Interviewer: How does an antibody grip the end of a helix, where greasy side chains lie among polar groups and exposed backbone? That is the problem at this site on a DRBM domain-containing protein from Fistulina hepatica ATCC 64428.

The target sequence is: MNNQHIDGSVRLNNYLQAKNRLNALNYEQYMEGPRNAPTWTVRVKIDGVVLGSASGRQIHIARDLAANQALETLIQAWGY

The starting antibody Fv is: VH: QVQLVESGGGVVKPGGSLRVSCVVSGFTFSSYSMHWVRQAPGKGLEWVSSISIDGSATNYAESVKGRFTISRDNAKNSLYLQMNSLRAEDTAVYYCARAELRSEYALILDPWGQGTLVTVSS VL: QAVVTQPPSVSGAPGQRVIISCTGSGSNIGGANIVHWYQQLPGTAPKLLIYGNNNRASGVPDRFSGSKSGTSASLAITGLQAEDEADYYCQSVGNGGIIVFGGGTKLTVL

A model of the two together, with the target as the first chain:
Amino acid sequence: MNNQHIDGSVRLNNYLQAKNRLNALNYEQYMEGPRNAPTWTVRVKIDGVVLGSASGRQIHIARDLAANQALETLIQAWGY
Amino acid sequence: QVQLVESGGGVVKPGGSLRVSCVVSGFTFSSYSMHWVRQAPGKGLEWVSSISIDGSATNYAESVKGRFTISRDNAKNSLYLQMNSLRAEDTAVYYCARAELRSEYALILDPWGQGTLVTVSS
Amino acid sequence: QAVVTQPPSVSGAPGQRVIISCTGSGSNIGGANIVHWYQQLPGTAPKLLIYGNNNRASGVPDRFSGSKSGTSASLAITGLQAEDEADYYCQSVGNGGIIVFGGGTKLTVL
């Protein structure tokens, strides 16, 4: 199922804020590869559990993708 | 003591409808998402559907979308699966299972009910 | 829908070690993805055996262990006993939080 995933980090923040759970959110990020062409990996943690992960050349894109994955899992468990 | 008890299975003709239920006890039902998993005779497990704690988010396997509807009644500690337009390939034991999102690990199915058999036969 | 592959059957003699594999891709087994294992004794419902790749569920003997490496997960059973004869399923989490089961492995104790 393809959905609107472009602004995943904003959507995740809004969701968590509505659930009064924003304090549970943590991002981990790191880079690998050549300094002039790095690959960024972003992991999204909720209460210490990695619920989303993505990699890419642009850190903000990887963050939005990881956040959207985490959001989809949270909605399945916690609802809208 | 945690219990999940499925019921409502039976024999139905192709194109027919059937509703299976799962009644739970021993835990706070409204705090857990719930899943249906089925197993055709002699075959493996197939995930069917899930529902969030408040019922607002539902998901379905492609093989059942548009035909099956999951629902829950938290006041009655009950989970339901309405199955319409039944086909021979829907013949299976249907299990309900409780899903947890523990602090370290997501989507553990524990425990499972005993299952209820649905047979779709001419 | 993601595909996760298990051998259809595995056998071993009492007292021996067997390994049941669970193979997929980076999107279902690899990376940060988590694998759970279920045991299904003949005529019964599945029950949780291993969660979070390598943690035993309550009441599971220490001869059962799990591991994950790359795009593959493994269930190892040592000191094989007749009561271990069952079907074993791995489970991974797919995109969107969808649960994906492996095809199952029938363990026969010879």

Designer: It has to cover nonpolar surface while giving buried polar groups partners to replace water. The effects on binding that I describe, like the structures, are computed and would need testing at the bench. H: and L: mark the heavy and light chains, and target residues have no prefix. Numbering runs sequentially along each chain.

Interviewer: The first step is H:N59->H in CDR-H2 with L:A32->E in CDR-L1. What happens?

Designer: H:N59 only grazes Q76, as L:A32 does R43 and S53. With both substitutions, predicted binding is improved, and this becomes the working design. The histidine rests against Q76, and the glutamate forms a salt bridge with R43. Charge pairing and closer packing may both contribute.

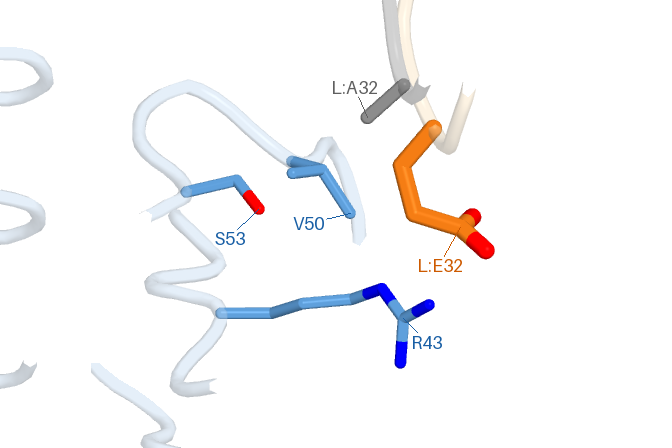
L:A32->E is shown with R43, V50 and S53, the old side chain in gray, the new in orange and target residues in blue. Each close-up shows one of several predicted models, with close polar atoms joined by dashes; only those that persist from model to model count as bonds in the text.

Interviewer: What about H:H59->Q, with H:S103->R and H:L107->F in CDR-H3?

Designer: H:H59 lies against Q76, while H:S103 brushes V49 and H:L107 brushes Q76. Predicted affinity rises, so all three are kept. The glutamine and arginine touch what their predecessors did, but the phenylalanine settles onto T73 and A77. A broad ring covering these small helix residues is a plausible cause, though its effect is not isolated.

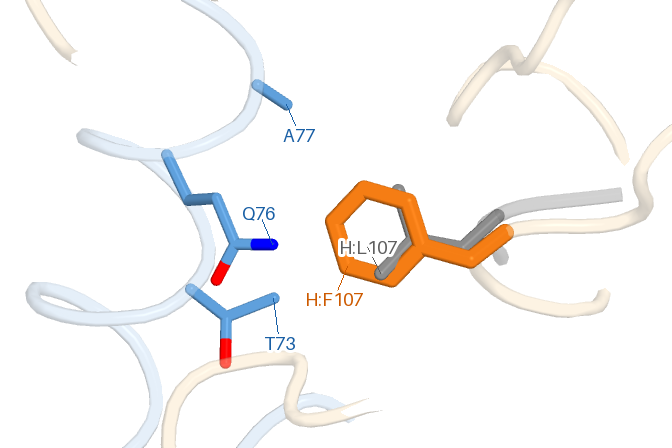
H:L107->F is shown beside T73, Q76 and A77.

Interviewer: How do H:S52->A and H:D54->E fare in CDR-H2?

Designer: H:S52 sits against W78, and H:D54 lightly contacts K19, W78, G79 and Y80. The variant is expected to be a much weaker binder and is set aside. It has no reliably modelled position on the target, so contacts cannot tell us whether the missing hydroxyl or the longer acid is responsible.

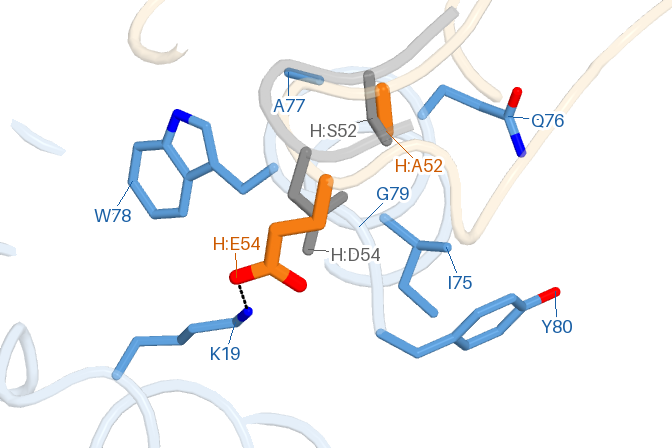
H:S52->A and H:D54->E are shown with K19 and the stretch from I75 to Y80.

Interviewer: And H:R102->G with H:R103->P in CDR-H3?

Designer: H:R102 has no lasting target contact, and H:R103 just reaches V49. The pair is computed to be strongly favorable and joins the working design. Glycine and proline only skim V49, with proline also near D47, while the backbone of L:G96 gains a hydrogen bond to Q76. The local contacts explain little. Perhaps the loop adopts a more suitable turn, or benefits from shedding two positive charges.

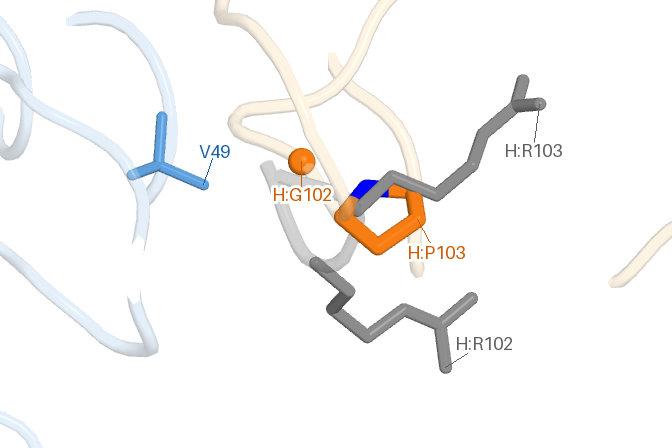
H:R102->G and H:R103->P are shown near V49.

Interviewer: What follows from H:S56->A in CDR-H2 and H:Y105->S in CDR-H3?

Designer: H:S56 hydrogen bonds to the backbone of Y80, and H:Y105 grazes V49. Predicted affinity falls sharply, and neither is kept. Alanine, lacking a hydroxyl, merely brushes Y80, while the new serine still grazes V49. The bond from L:G96 to Q76 also disappears. Losing these hydrogen bonds probably matters, though removing the tyrosine ring may too.

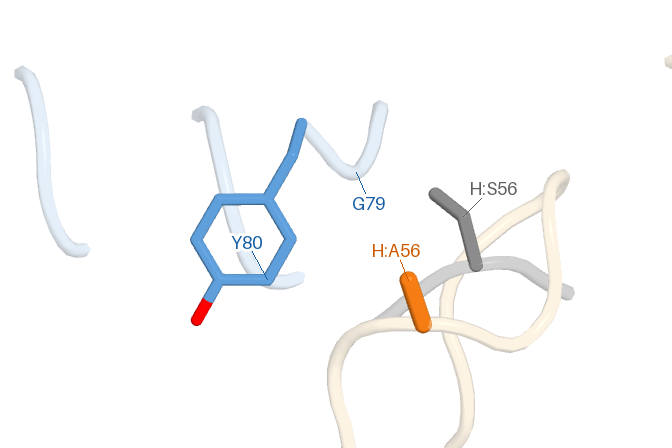
H:S56->A is shown with G79 and Y80.

Interviewer: The next step combines H:D54->E, H:Y105->W and L:E32->K. What is predicted?

Designer: H:D54 skims W78 through Y80, and H:Y105 skims V49. L:E32 lies against S53 and makes its salt bridge with R43. Predicted binding is greatly reduced, so the working design stands. Tryptophan gains packing with L51 and S53, but neither the new glutamate nor the lysine holds a target contact. Putting a positive charge where an acid paired with R43 is a likely cost.

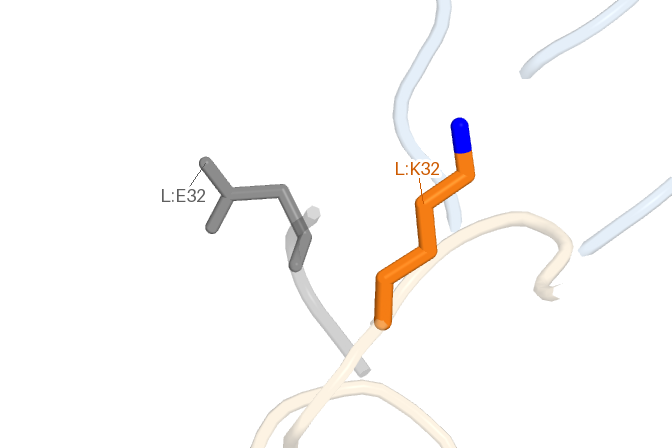
L:E32->K is shown with the old binder laid onto the new pose and no target residue close enough to draw.

Interviewer: What about H:A57->V in CDR-H2 and L:I98->Q in CDR-L3?

Designer: H:A57 nestles against I75 and Y80, and L:I98 has marginal contact with Q76. These substitutions are expected to hurt considerably and are dropped. Valine adds contact with G79, but the glutamine finds no steady partner, L:N95 leaves Q69, and L:G96 loses its bond to Q76. Either extra bulk or a disturbed CDR-L3 could be shifting the light chain's hold.

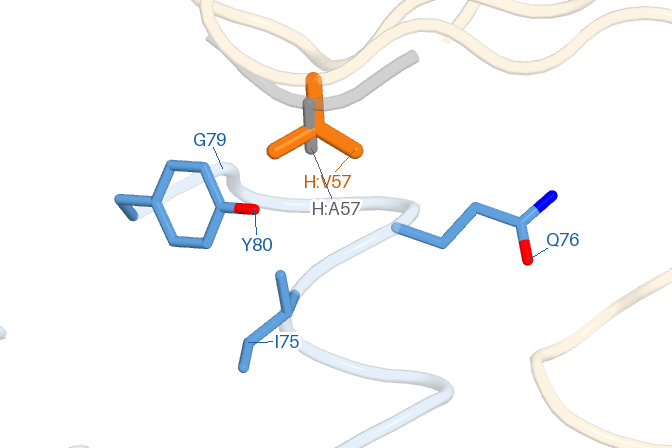
H:A57->V is shown among I75, Q76, G79 and Y80.

Interviewer: And H:Q59->N together with L:V93->L in CDR-L3?

Designer: H:Q59 rests on Q76, while L:V93 makes no consistent target contact. The combination is computed to be highly unfavorable and is not retained. Asparagine still meets Q76, and leucine just reaches T73. However, L:N95 loses its packing with Q69, and the backbone bonds from L:G96 to Q76 and L:G97 to T73 vanish. The larger leucine may displace its own loop.

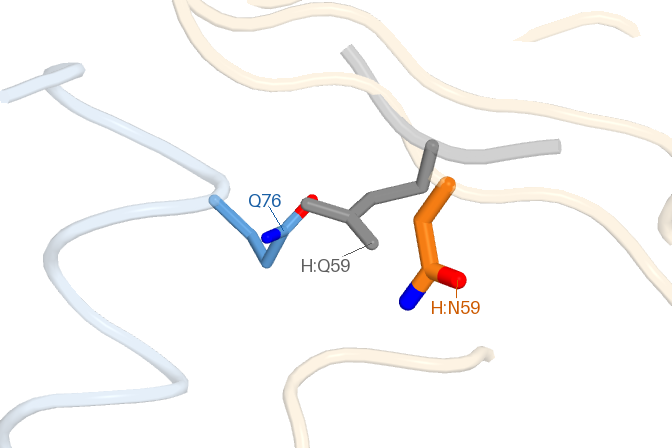
H:Q59->N is shown next to Q76.

Interviewer: What do H:L101->I in CDR-H3 and L:G96->S in CDR-L3 do?

Designer: H:L101 covers the hydrophobic patch of L51, L74, A77 and W78, and the L:G96 backbone bonds to T73 and Q76. This variant is expected to be a stronger binder and becomes the working design. Isoleucine keeps the patch and adds T73. Serine gives up the T73 bond, retains the Q76 bond, and both packs against and hydrogen bonds to E72. The altered branching, the new hydroxyl or both could account for the gain.

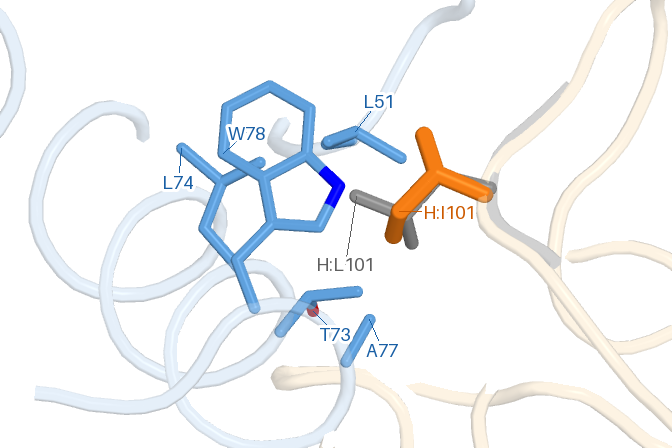
H:L101->I is shown with L51, T73, L74, A77 and W78.

Interviewer: How about H:S52->R and H:I53->K in CDR-H2?

Designer: H:S52 fits against A77 and W78. H:I53 leans on W78 and shares a backbone-to-backbone hydrogen bond with A77. Predicted affinity falls steeply, and both are discarded. No dependable pose emerges, so I can only infer that two long cations suit this close, largely nonpolar contact poorly.

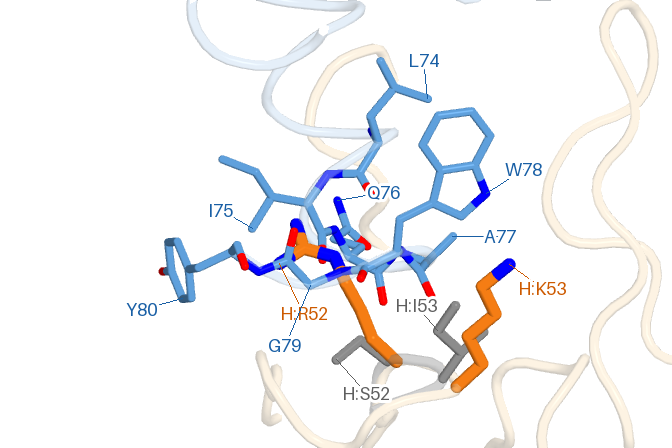
H:S52->R and H:I53->K are laid onto the earlier design's pose, beside L74 through Y80.

Interviewer: What comes of H:I101->L and H:F107->P, with L:G97->Y in CDR-L3?

Designer: H:I101 spans the hydrophobic patch and T73, H:F107 covers T73 and A77, and the L:G97 backbone bonds to T73. The set is expected to hurt badly, leaving the working design as it is. Leucine retains only L51, and proline has no stable contact. Tyrosine packs against Q76 and A77 without the T73 bond. H:A57 gains Q76 and H:Y105 gains L51, but L:E32 loses packing with R43 and S53, and L:S96 loses its Q76 bond. Since leucine covered the patch earlier, proline or tyrosine seems the likelier source of this rearrangement.

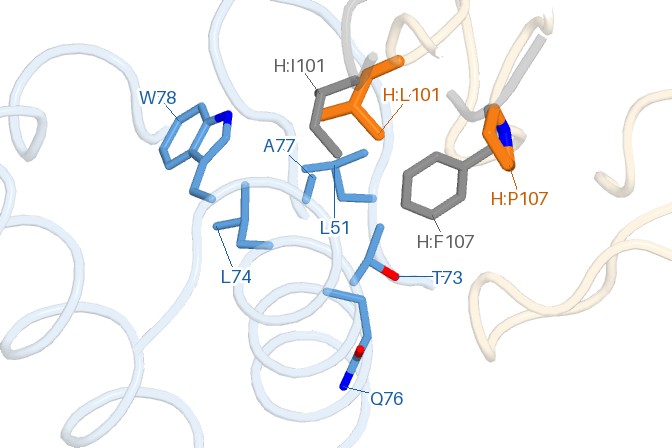
H:I101->L and H:F107->P are shown with L51, T73, L74, Q76, A77 and W78.

Interviewer: And the step pairing H:D54->A with L:S96->G?

Designer: H:D54 lightly touches W78 through Y80, while L:S96 engages E72 and Q76. Predicted binding is reduced, so aspartate and serine stay. Alanine has no persistent contact, and glycine recovers the backbone bond to T73 but loses E72. That fits a useful role for the serine side chain, although the aspartate's removal clouds the comparison.

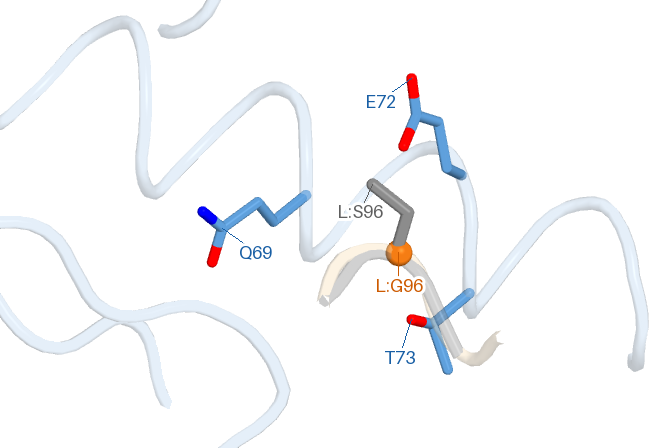
L:S96->G is shown with Q69, E72 and T73.

Interviewer: What happens with H:S52->V and H:Y105->R?

Designer: H:S52 adjoins A77 and W78, and H:Y105 brushes V49. The pair is computed to be very unfavorable and is left behind. There is no trustworthy pose to inspect. Alanine, arginine and valine in place of H:S52 all accompany this result, suggesting a need for both small size and a hydroxyl, but each comes with another substitution.

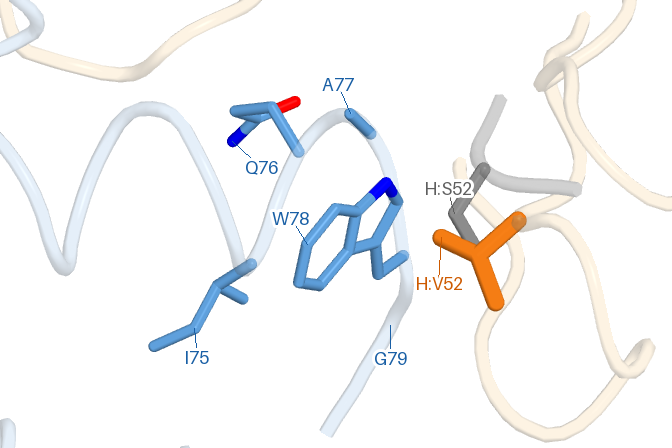
H:S52->V is shown beside I75 through G79.

Interviewer: What about H:D54->F, H:F107->K and L:G97->N?

Designer: H:D54 skims the target's last three residues, H:F107 lies over T73 and A77, and L:G97 bonds to T73 through its backbone. This is expected to be a far weaker binder, and nothing carries forward. Its placement is too uncertain to assign contacts. Replacing a packed ring with a charge could be costly, as could losing glycine's backbone freedom or the aspartate.

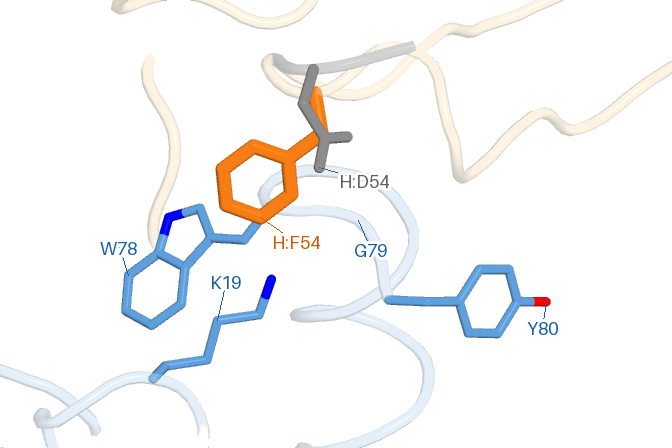
H:D54->F is laid onto the earlier design's pose, with K19, W78, G79 and Y80.

Interviewer: How do H:I51->V in CDR-H2 and L:N95->Y in CDR-L3 fare?

Designer: H:I51 hardly reaches Q76, and L:N95 rests against Q69. Predicted affinity falls, so neither is adopted. Valine still grazes Q76, while tyrosine keeps Q69 and adds S53. These contacts do not explain the decline.

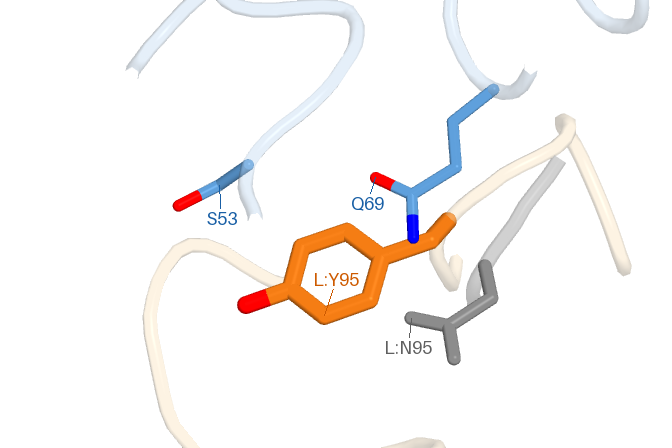
L:N95->Y is shown with S53 and Q69.

Interviewer: Which design comes out best overall?

Designer: The working design from step nine, whose predicted binding is greatly improved over the start. It carries H:N59->Q, H:L101->I, H:R102->G, H:S103->P, H:L107->F, L:A32->E and L:G96->S, and its interface is modelled with confidence.

Its sequence is: VH: QVQLVESGGGVVKPGGSLRVSCVVSGFTFSSYSMHWVRQAPGKGLEWVSSISIDGSATQYAESVKGRFTISRDNAKNSLYLQMNSLRAEDTAVYYCARAEIGPEYAFILDPWGQGTLVTVSS VL: QAVVTQPPSVSGAPGQRVIISCTGSGSNIGGENIVHWYQQLPGTAPKLLIYGNNNRASGVPDRFSGSKSGTSASLAITGLQAEDEADYYCQSVGNSGIIVFGGGTKLTVL

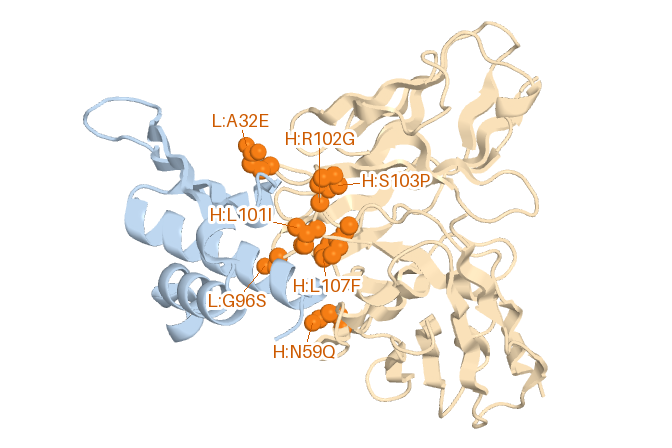
The whole final complex is shown with the target pale blue, the binder pale orange and side chains that differ from the start as orange spheres.

Interviewer: So what does this target want from a binder?

Designer: The predictions favor a nonpolar center with polar partners around it, bearing in mind that no substitution appears alone. A branched hydrophobe, H:I101, covers L51, T73, L74, A77 and W78, and an aromatic ring, H:F107, lies over T73 and A77. Nearby, the loop does better with H:G102 and H:P103 than with two arginines.

At the helix end, they favor small residues at H:S52 and H:A57, the H:I53 backbone bond to A77, a hydroxyl at H:S56 for the Y80 backbone, and H:Q59 against Q76. The light chain supplies an acid, L:E32, for R43, and a compact run of L:N95, L:S96 and L:G97 along Q69, E72, T73 and Q76.

They argue against replacing H:S52 or H:D54, reversing the charge facing R43, or removing the H:F107 ring. They also discourage adding bulk merely to gain a contact, especially when CDR-L3 loses its hydrogen bonds to the helix in the exchange.